The nanobody covers a patch of peptide methionine sulfoxide reductase B4 where strands meet loops, a surface of prolines and aliphatic side chains with several lysines and asparagines among them. All structures and binding effects here are computed, and none should be taken as an experimental result.

Target: MADLVTVVKKTEEEWRAVLSPEQFRILRQKGTETPGTEEYDKFFEEGIFSCIGCKTPLYKSTTKFDAGCGWPAFFEGLPGAINRAPDPDGRRTEITCAVCDGHLGHVHKGEGYSTPTDERLCVNSVSINFNPAKPSSIT

Starting nanobody: QVQLQESGGGLVQPGGSLRLSCAASGSIDDNVQAGWYRQAPGKQREPVAISFIGGATKYAEPVKGRFTISRDNAQNKVYLQMNSLKPEDTAVYYCWLLDITEGEDSWGQGTQVTVSS

Modelled complex:
Amino acid sequence: MADLVTVVKKTEEEWRAVLSPEQFRILRQKGTETPGTEEYDKFFEEGIFSCIGCKTPLYKSTTKFDAGCGWPAFFEGLPGAINRAPDPDGRRTEITCAVCDGHLGHVHKGEGYSTPTDERLCVNSVSINFNPAKPSSIT
Amino acid sequence: QVQLQESGGGLVQPGGSLRLSCAASGSIDDNVQAGWYRQAPGKQREPVAISFIGGATKYAEPVKGRFTISRDNAQNKVYLQMNSLKPEDTAVYYCWLLDITEGEDSWGQGTQVTVSS
């Protein structure tokens, strides 16, 4: 066996069985949630954001910042977690979960925020779930 | 807080094999994502192989079909089996873990792999 990569694969019916209708619309059908309507836009708790569909860790809370755009924004994804593809119209670059291909949102560049990278990964709250960390103590 | 120790690096001829091992000081469980990264002289550290929570794996294109990441949660170890090694695989290899309950990742100190005739 030359290919040992395991990818989460589900049929549309299987996905509909485990996702709410809004989660399905956004994650599987590339929808966009209404700005400011979900729990993670102004949410800055310490922890890890994971894909709602396959639970793959995607973002550390330390990369989240307030872009003022109405969606949660991150300046960097976890290593290997995020795939990028141009939209069919060529105007924006889609970001997807590298494991299940779920739609997360779009990445933007060159906006001049005072963050460590040139990127803003703009993510639908319904595409992610938050896992809180213990209090950060360094021993 | 998890401490990581790599072993198994060394000098090997092209076409040879090595198995890297990473021992973790804490438990490896379903809340832990693991990976191997490498850094060649004068280059940036790059991902090589990732074992995601839930069992999926992903490999960098240059190593697909030659390298295999695995883990032994009972022994708190992560492995990288490297077959058909090439000179361009020469690098320091780093173990990486993310424990989502801690919200932090950890890096090992690295182990040198040199592929040369």
């Amino acid at each position: 066996m030359a290919d040992l990569v395991t990818v989460v694969k589900k049929t549309e019916e299987e996905w509909r069985a485990v996702l709410s209708p809004e989660q399905f619309r956004i994650l599987r059908q590339k929808g966009t949630e209404t700005p400011g309507t979900e729990e993670y836009d102004k949410f800055f708790e310490e922890g890890i954001f994971s894909c709602i569909g396959c639970k793959t860790p995607l973002y550390k809370s330390t990369t989240k910042f307030d872009a003022g755009c109405g969606w949660p924004a991150f300046f960097e994804g976890l290593p290997g977690a995020i795939n990028r593809a141009p939209d069919p119209d060529g105007r924006r670059t889609e970001i997807t979960c590298a494991v299940c291909d779920g739609h997360l949102g779009h990445v933007h560049k060159g906006e001049g925020y005072s963050t460590p990278t040139d990127e803003r990964l703009c993510v639908n709250s319904v595409s992610i779930n938050f896992n809180p960390a213990k209090p950060s103590s360094i021993t | 807080q998890v401490q990581l120790q790599e072993s198994g690096g060394g000098l090997v001829q092209p076409g040879g094999s090595l198995r890297l091992s990473c021992a973790a000081s804490g438990s490896i469980d379903d809340n832990v994502q693991a990976g191997w990264y490498r850094q060649a002289p004068g280059k940036q550290r790059e991902p090589v192989a990732i074992s995601f929570i839930g069992g999926a794996t992903k490999y960098a294109e240059p190593v697909k079909g030659r390298f295999t990441i695995s883990r032994d949660n009972a022994q708190n170890k992560v492995y990288l089996q490297m077959n058909s090694l090439k000179p361009e695989d020469t690098a320091v290899y780093y173990c990486w873990l993310l424990d989502i309950t801690e919200g932090e990742d950890s890096w090992g100190q690295g182990t040198q792999v040199t592929v040369s005739s």

Numbering runs sequentially along each chain, and residues are the binder's unless marked as the target's. At the start, CDR2 sets F52 against target T56 and V99. In CDR3, L98 rests on target I48, P57 and L78, while E102 and D105 form salt bridges with target K134 and K60, respectively.

Relative to the starting design, F52L with D105E greatly weakens the predicted association. Both replacements look conservative, but no reliable pose emerges to explain the drop.

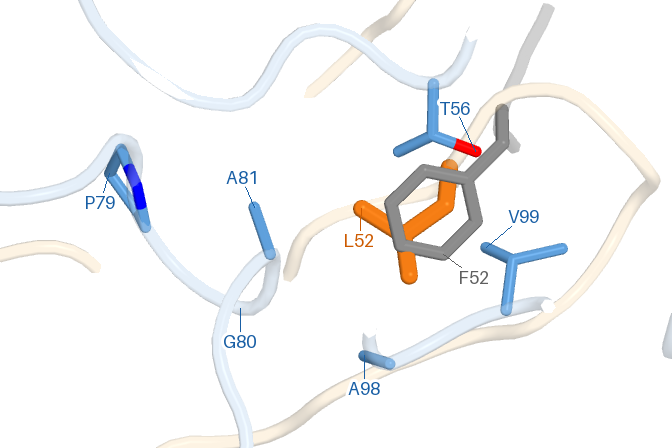
F52L near target T56 and V99, with the old side chain gray, the new one orange and target residues blue. In every panel, a dashed line is a polar contact in that particular model; the text goes by what most predictions agree on, which may be fewer bonds.

Introducing Q33V, I53E and G103Y is expected to lower binding sharply. Q33 and I53 both lean on target P57, so a charge there may be unwelcome, as may a ring replacing glycine. The new pose is too uncertain to tell.

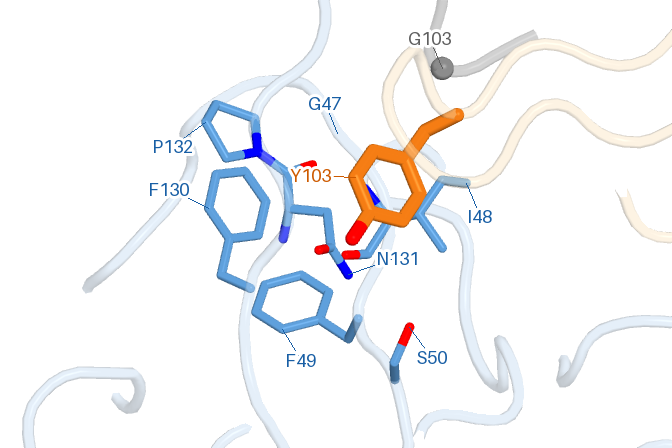
G103Y, laid onto the earlier pose, near target G47, I48 and N131.

According to the prediction, the F52L and I100F variant binds far worse than the start. It alters both the CDR2 contact and the isoleucine lying against target I48 and N131, and yields no trustworthy pose.

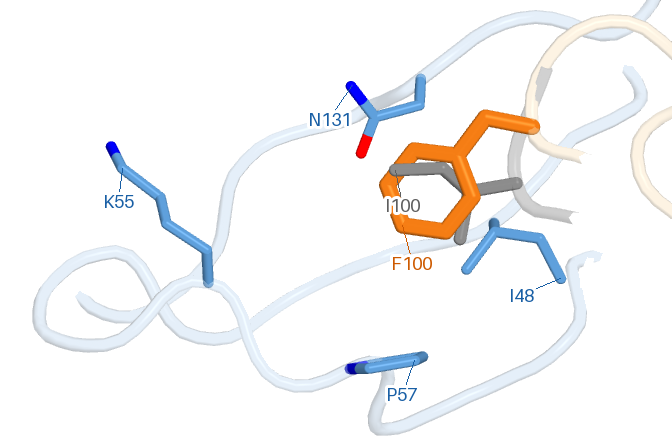
I100F beside target I48 and N131.

With L98Y and G103H, the modelled binder may well bind less avidly. Its placement is uncertain, but the new rings could crowd target I48, which both original residues reach.

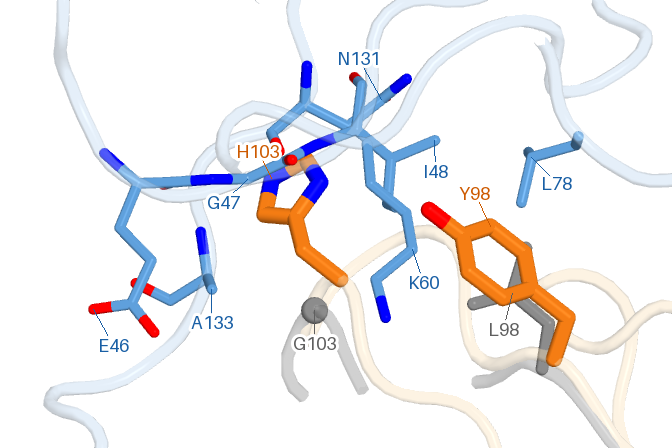
L98Y and G103H, laid onto the earlier pose, around target I48, K60 and L78.

In the I100G, G103A and D105E variant, the binder's predicted hold is much stronger. G100 trades side-chain packing for a backbone hydrogen bond to target N131, A103 settles against target G47, I48 and A133, and E105 keeps the bridge to target K60. The pose shifts, bringing P47 onto target P79 and F52 onto target G80, while T101 loses its backbone bond to target K134. Removing bulk may let the loop seat better, though no replacement can be credited alone. This becomes the best design so far.

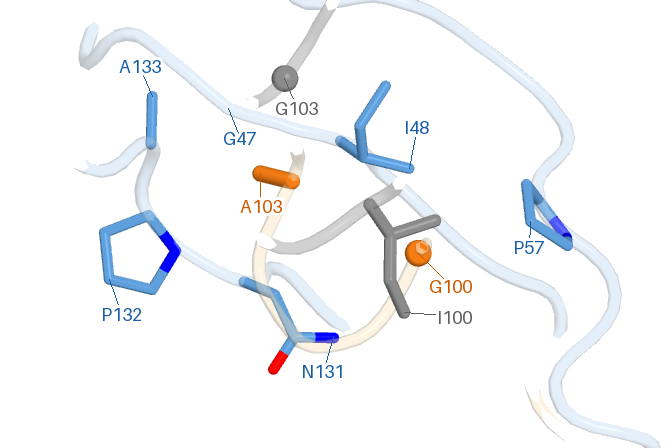
G103A and I100G with target G47, I48, N131 and A133.

Relative to that design, I50F with F52M hardly alters the predicted association. F50 presses on target P79, which isoleucine only grazes, but M52 retains just target A81, and K58 loses its hydrogen bonds to target G80 and N83. Gains and losses may cancel, and neither replacement is kept.

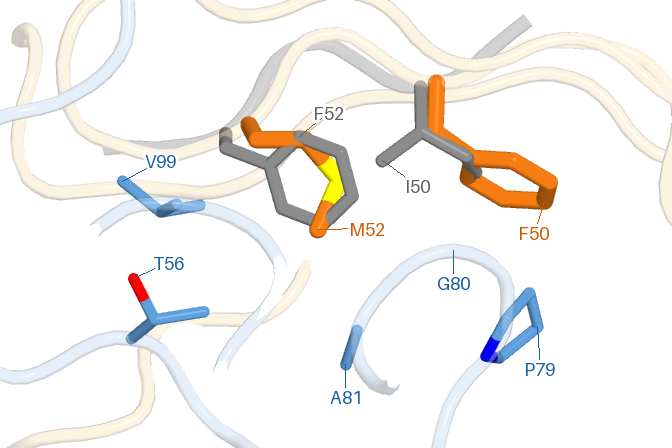
F52M and I50F near target P79, G80 and A81.

Introducing I53L and E105R is predicted to lower binding steeply. No dependable pose results, but arginine in place of the acid facing target K60 plausibly turns attraction into repulsion.

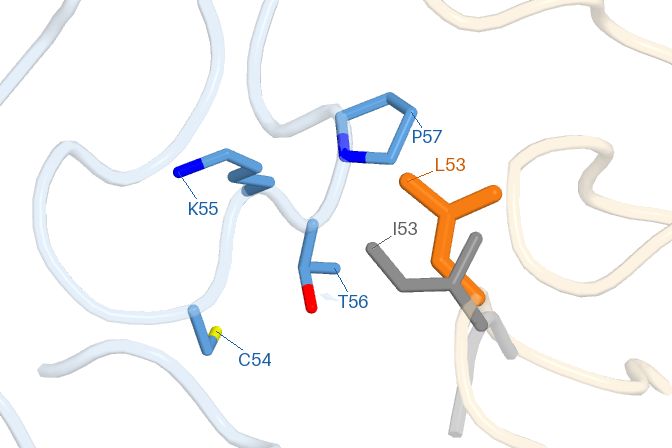
I53L, laid onto the earlier pose, beside target K55 and T56.

According to the prediction, the F52D and A56M variant binds far worse than the best design so far. The pose is unresolved, though aspartate seems a poor substitute for a ring touching nonpolar target A81 and V99.

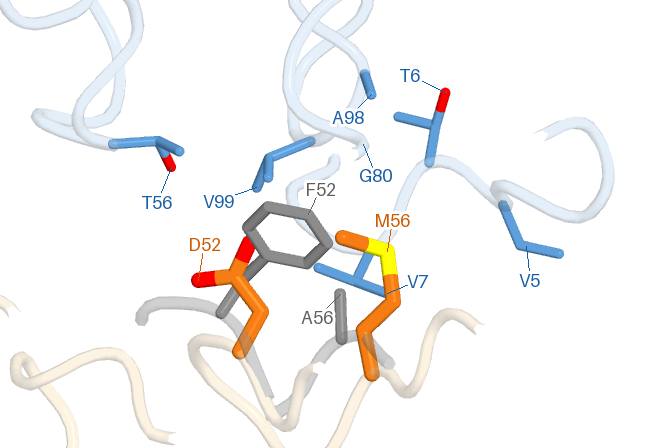
A56M and F52D near target V5, T6, T56 and V99.

With L98F and E105G, the binder is expected to bind far less avidly. There is no reliable pose, but glycine cannot form the salt bridge to target K60, and phenylalanine may be too bulky for the leucine's place.

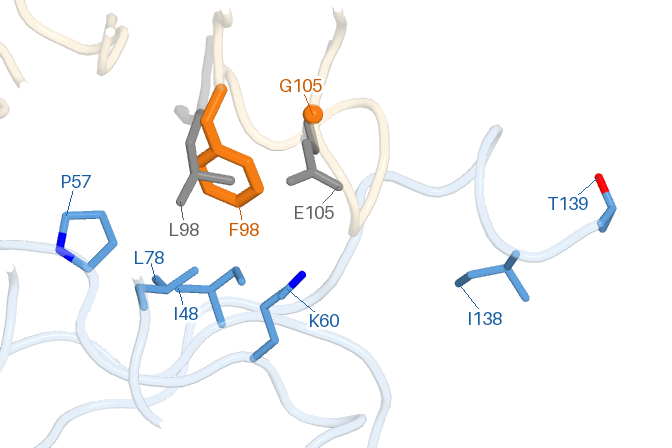
L98F and E105G with target I48, P57, K60 and L78.

In the F52L and L98I variant, the computed hold on the target is stronger. I98 keeps target I48, P57 and L78 and adds target K60, while the smaller L52 retains target G80 and V99. I50 and W96 close onto target P79, and E105 nestles against target K60. F52L also appears in variants that fare badly, so its partners or the shifted pose probably matter. Both replacements carry forward.

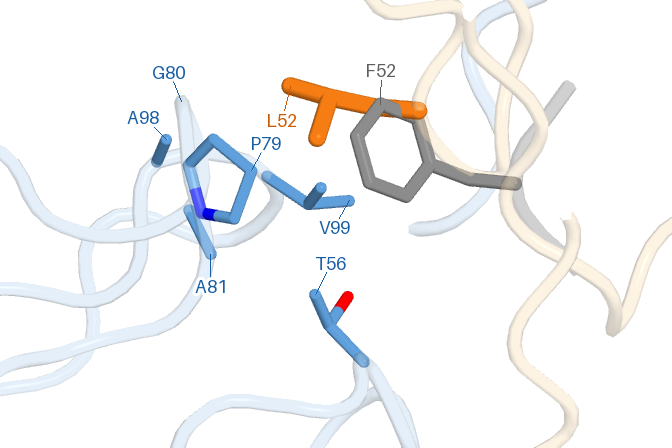
F52L beside target G80 and V99.

Relative to this new best design, I53T with T101E leaves the predicted association about the same. T53 turns a glancing contact into a hydrogen bond with target T56, perhaps merely replacing one to water. Position 101 still only brushes target N131. Neither is kept.

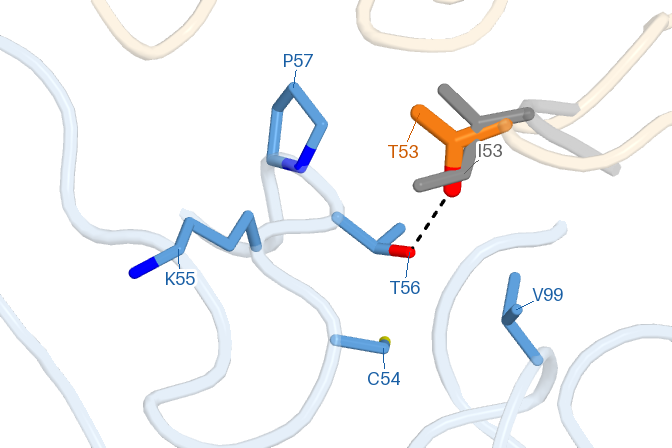
I53T near target K55, T56 and P57.

Introducing L52Y and A56W is expected to lower binding greatly. Y52 hydrogen-bonds to the backbone of target P79 and G80, and W56 reaches target V7, yet K58 loses its bond to target N83 and W96 leaves target P79. The larger rings may gain their contacts by displacing more useful ones.

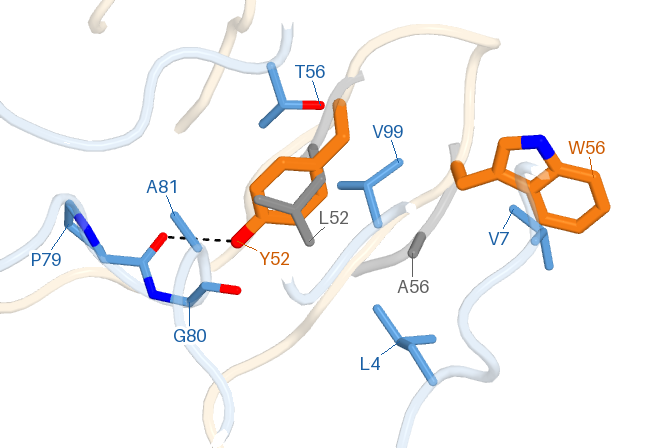
L52Y and A56W with target V7, P79 and G80.

According to the prediction, the D99S and E102L variant binds much like the best design so far, which stays in place. Position 99 remains peripheral, and L102 gives up the salt bridge to target K134, suggesting that this bridge contributes little.

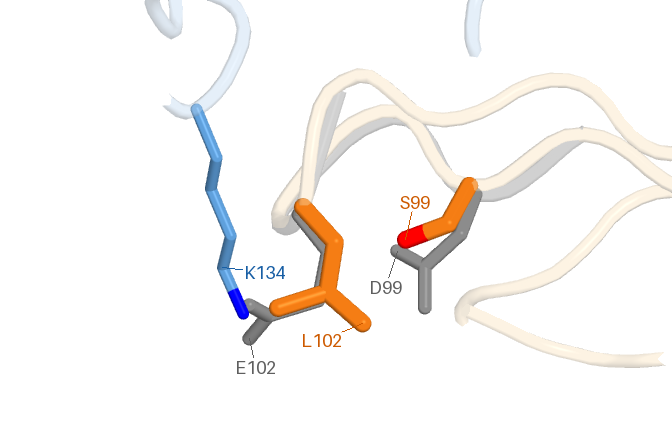
E102L and D99S with target K134.

With I53T, T101E and E102L, the modelled binder may well bind just as before. The hydrogen bond to target T56 appears and the bridge to target K134 goes, with little net effect, so the variant is set aside.

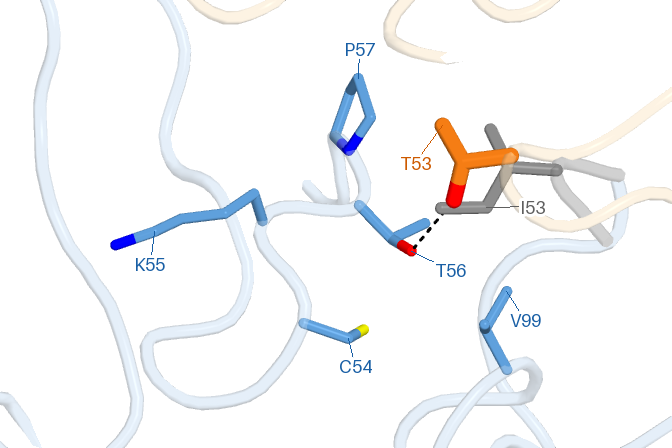
I53T beside target T56 and V99.

In the G54Q, T57Y and I98R variant, the predicted hold is far weaker. Of the isoleucine's partners, R98 keeps only target L78. P47 and W96 come off target P79, and G100 loses its bond to target N131. A long, charged side chain probably disrupts this nonpolar patch, outweighing Q54's new bond to the backbone of target C54.

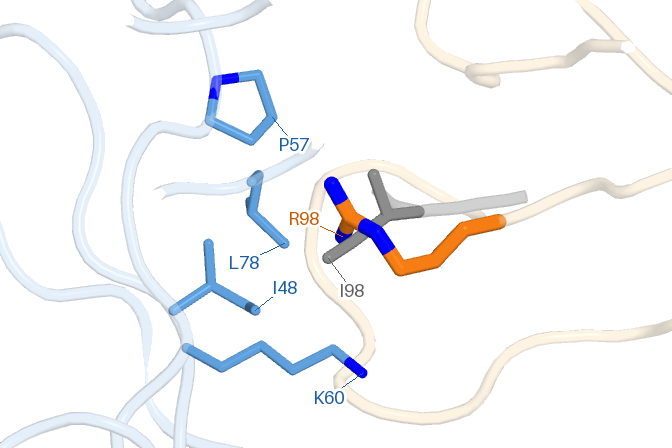
I98R among target I48, P57, K60 and L78.

Relative to the best design so far, I53T with D99S makes little difference to the computed association and is not kept. T53 again bonds to target T56, while S99 merely skims target I48 and P57.

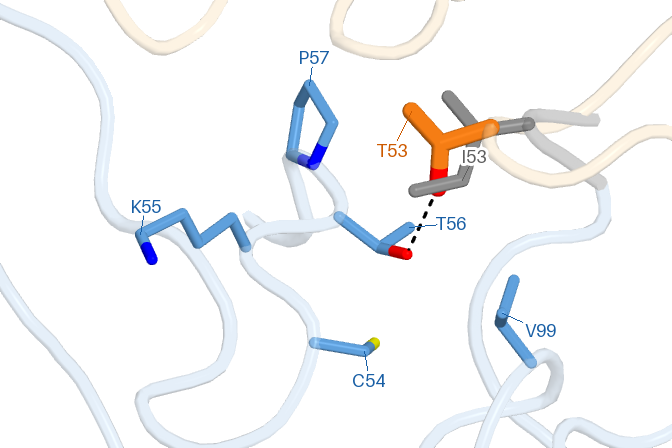
I53T with target C54, T56 and P57.

Introducing I50Y and E102Q is predicted to lower binding. Y50 extends the contact with target P79 to target G80, and Q102 drops the bridge to target K134. Since other variants tolerate F50 or the loss of that bridge, the tyrosine hydroxyl is a suspect, but the contacts do not explain the decline.

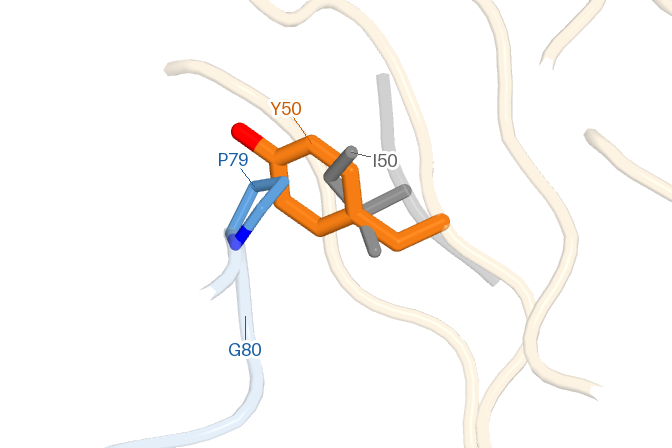
I50Y against target P79 and G80.

According to the prediction, the T101S and E105Q variant binds far worse than the best design so far. Position 101 stays marginal, but neutral Q105 loses the salt bridge and scarcely reaches target K60. I98 also parts from that lysine, and G100 loses its bond to target N131. Glutamine is close to glutamate in size, so the missing charge is the likely cause.

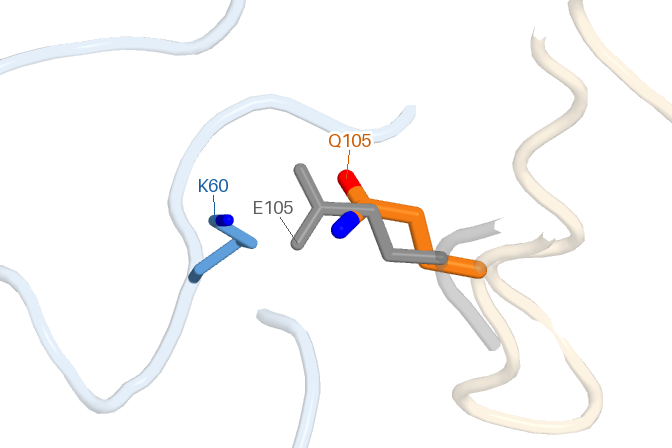
E105Q facing target K60.

The best design overall carries F52L, L98I, I100G, G103A and D105E. It is predicted to bind far better than the start, with moderate confidence in the modelled interface.

Final nanobody: QVQLQESGGGLVQPGGSLRLSCAASGSIDDNVQAGWYRQAPGKQREPVAISLIGGATKYAEPVKGRFTISRDNAQNKVYLQMNSLKPEDTAVYYCWLIDGTEAEESWGQGTQVTVSS

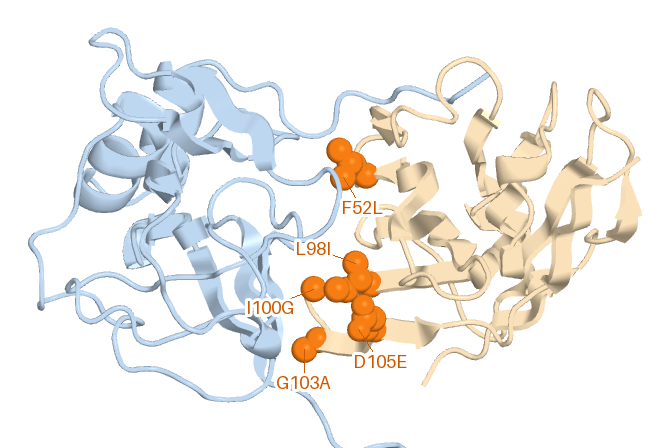
The final complex, with the target pale blue, the binder pale orange and side chains that differ from the start as orange spheres.

Against this target, the predictions favor a medium aliphatic side chain at binder position 98, on target I48, P57 and L78, and an acid at 105, facing target K60. They favor small residues at 100 and 103, near target N131 and I48, a combination introduced together with E105. Leucine suits 52 when paired with I98, and the best design gathers Y37, P47, I50 and W96 around target P79.

Binder positions 99, 101 and 102 appear more forgiving, and an added hydrogen bond at 53 brings no evident gain. The predictions argue against losing the acid at 105, placing a ring or arginine at 98, or pairing aspartate or tyrosine at 52 with extra bulk at 56, though each warning comes from variants with several replacements.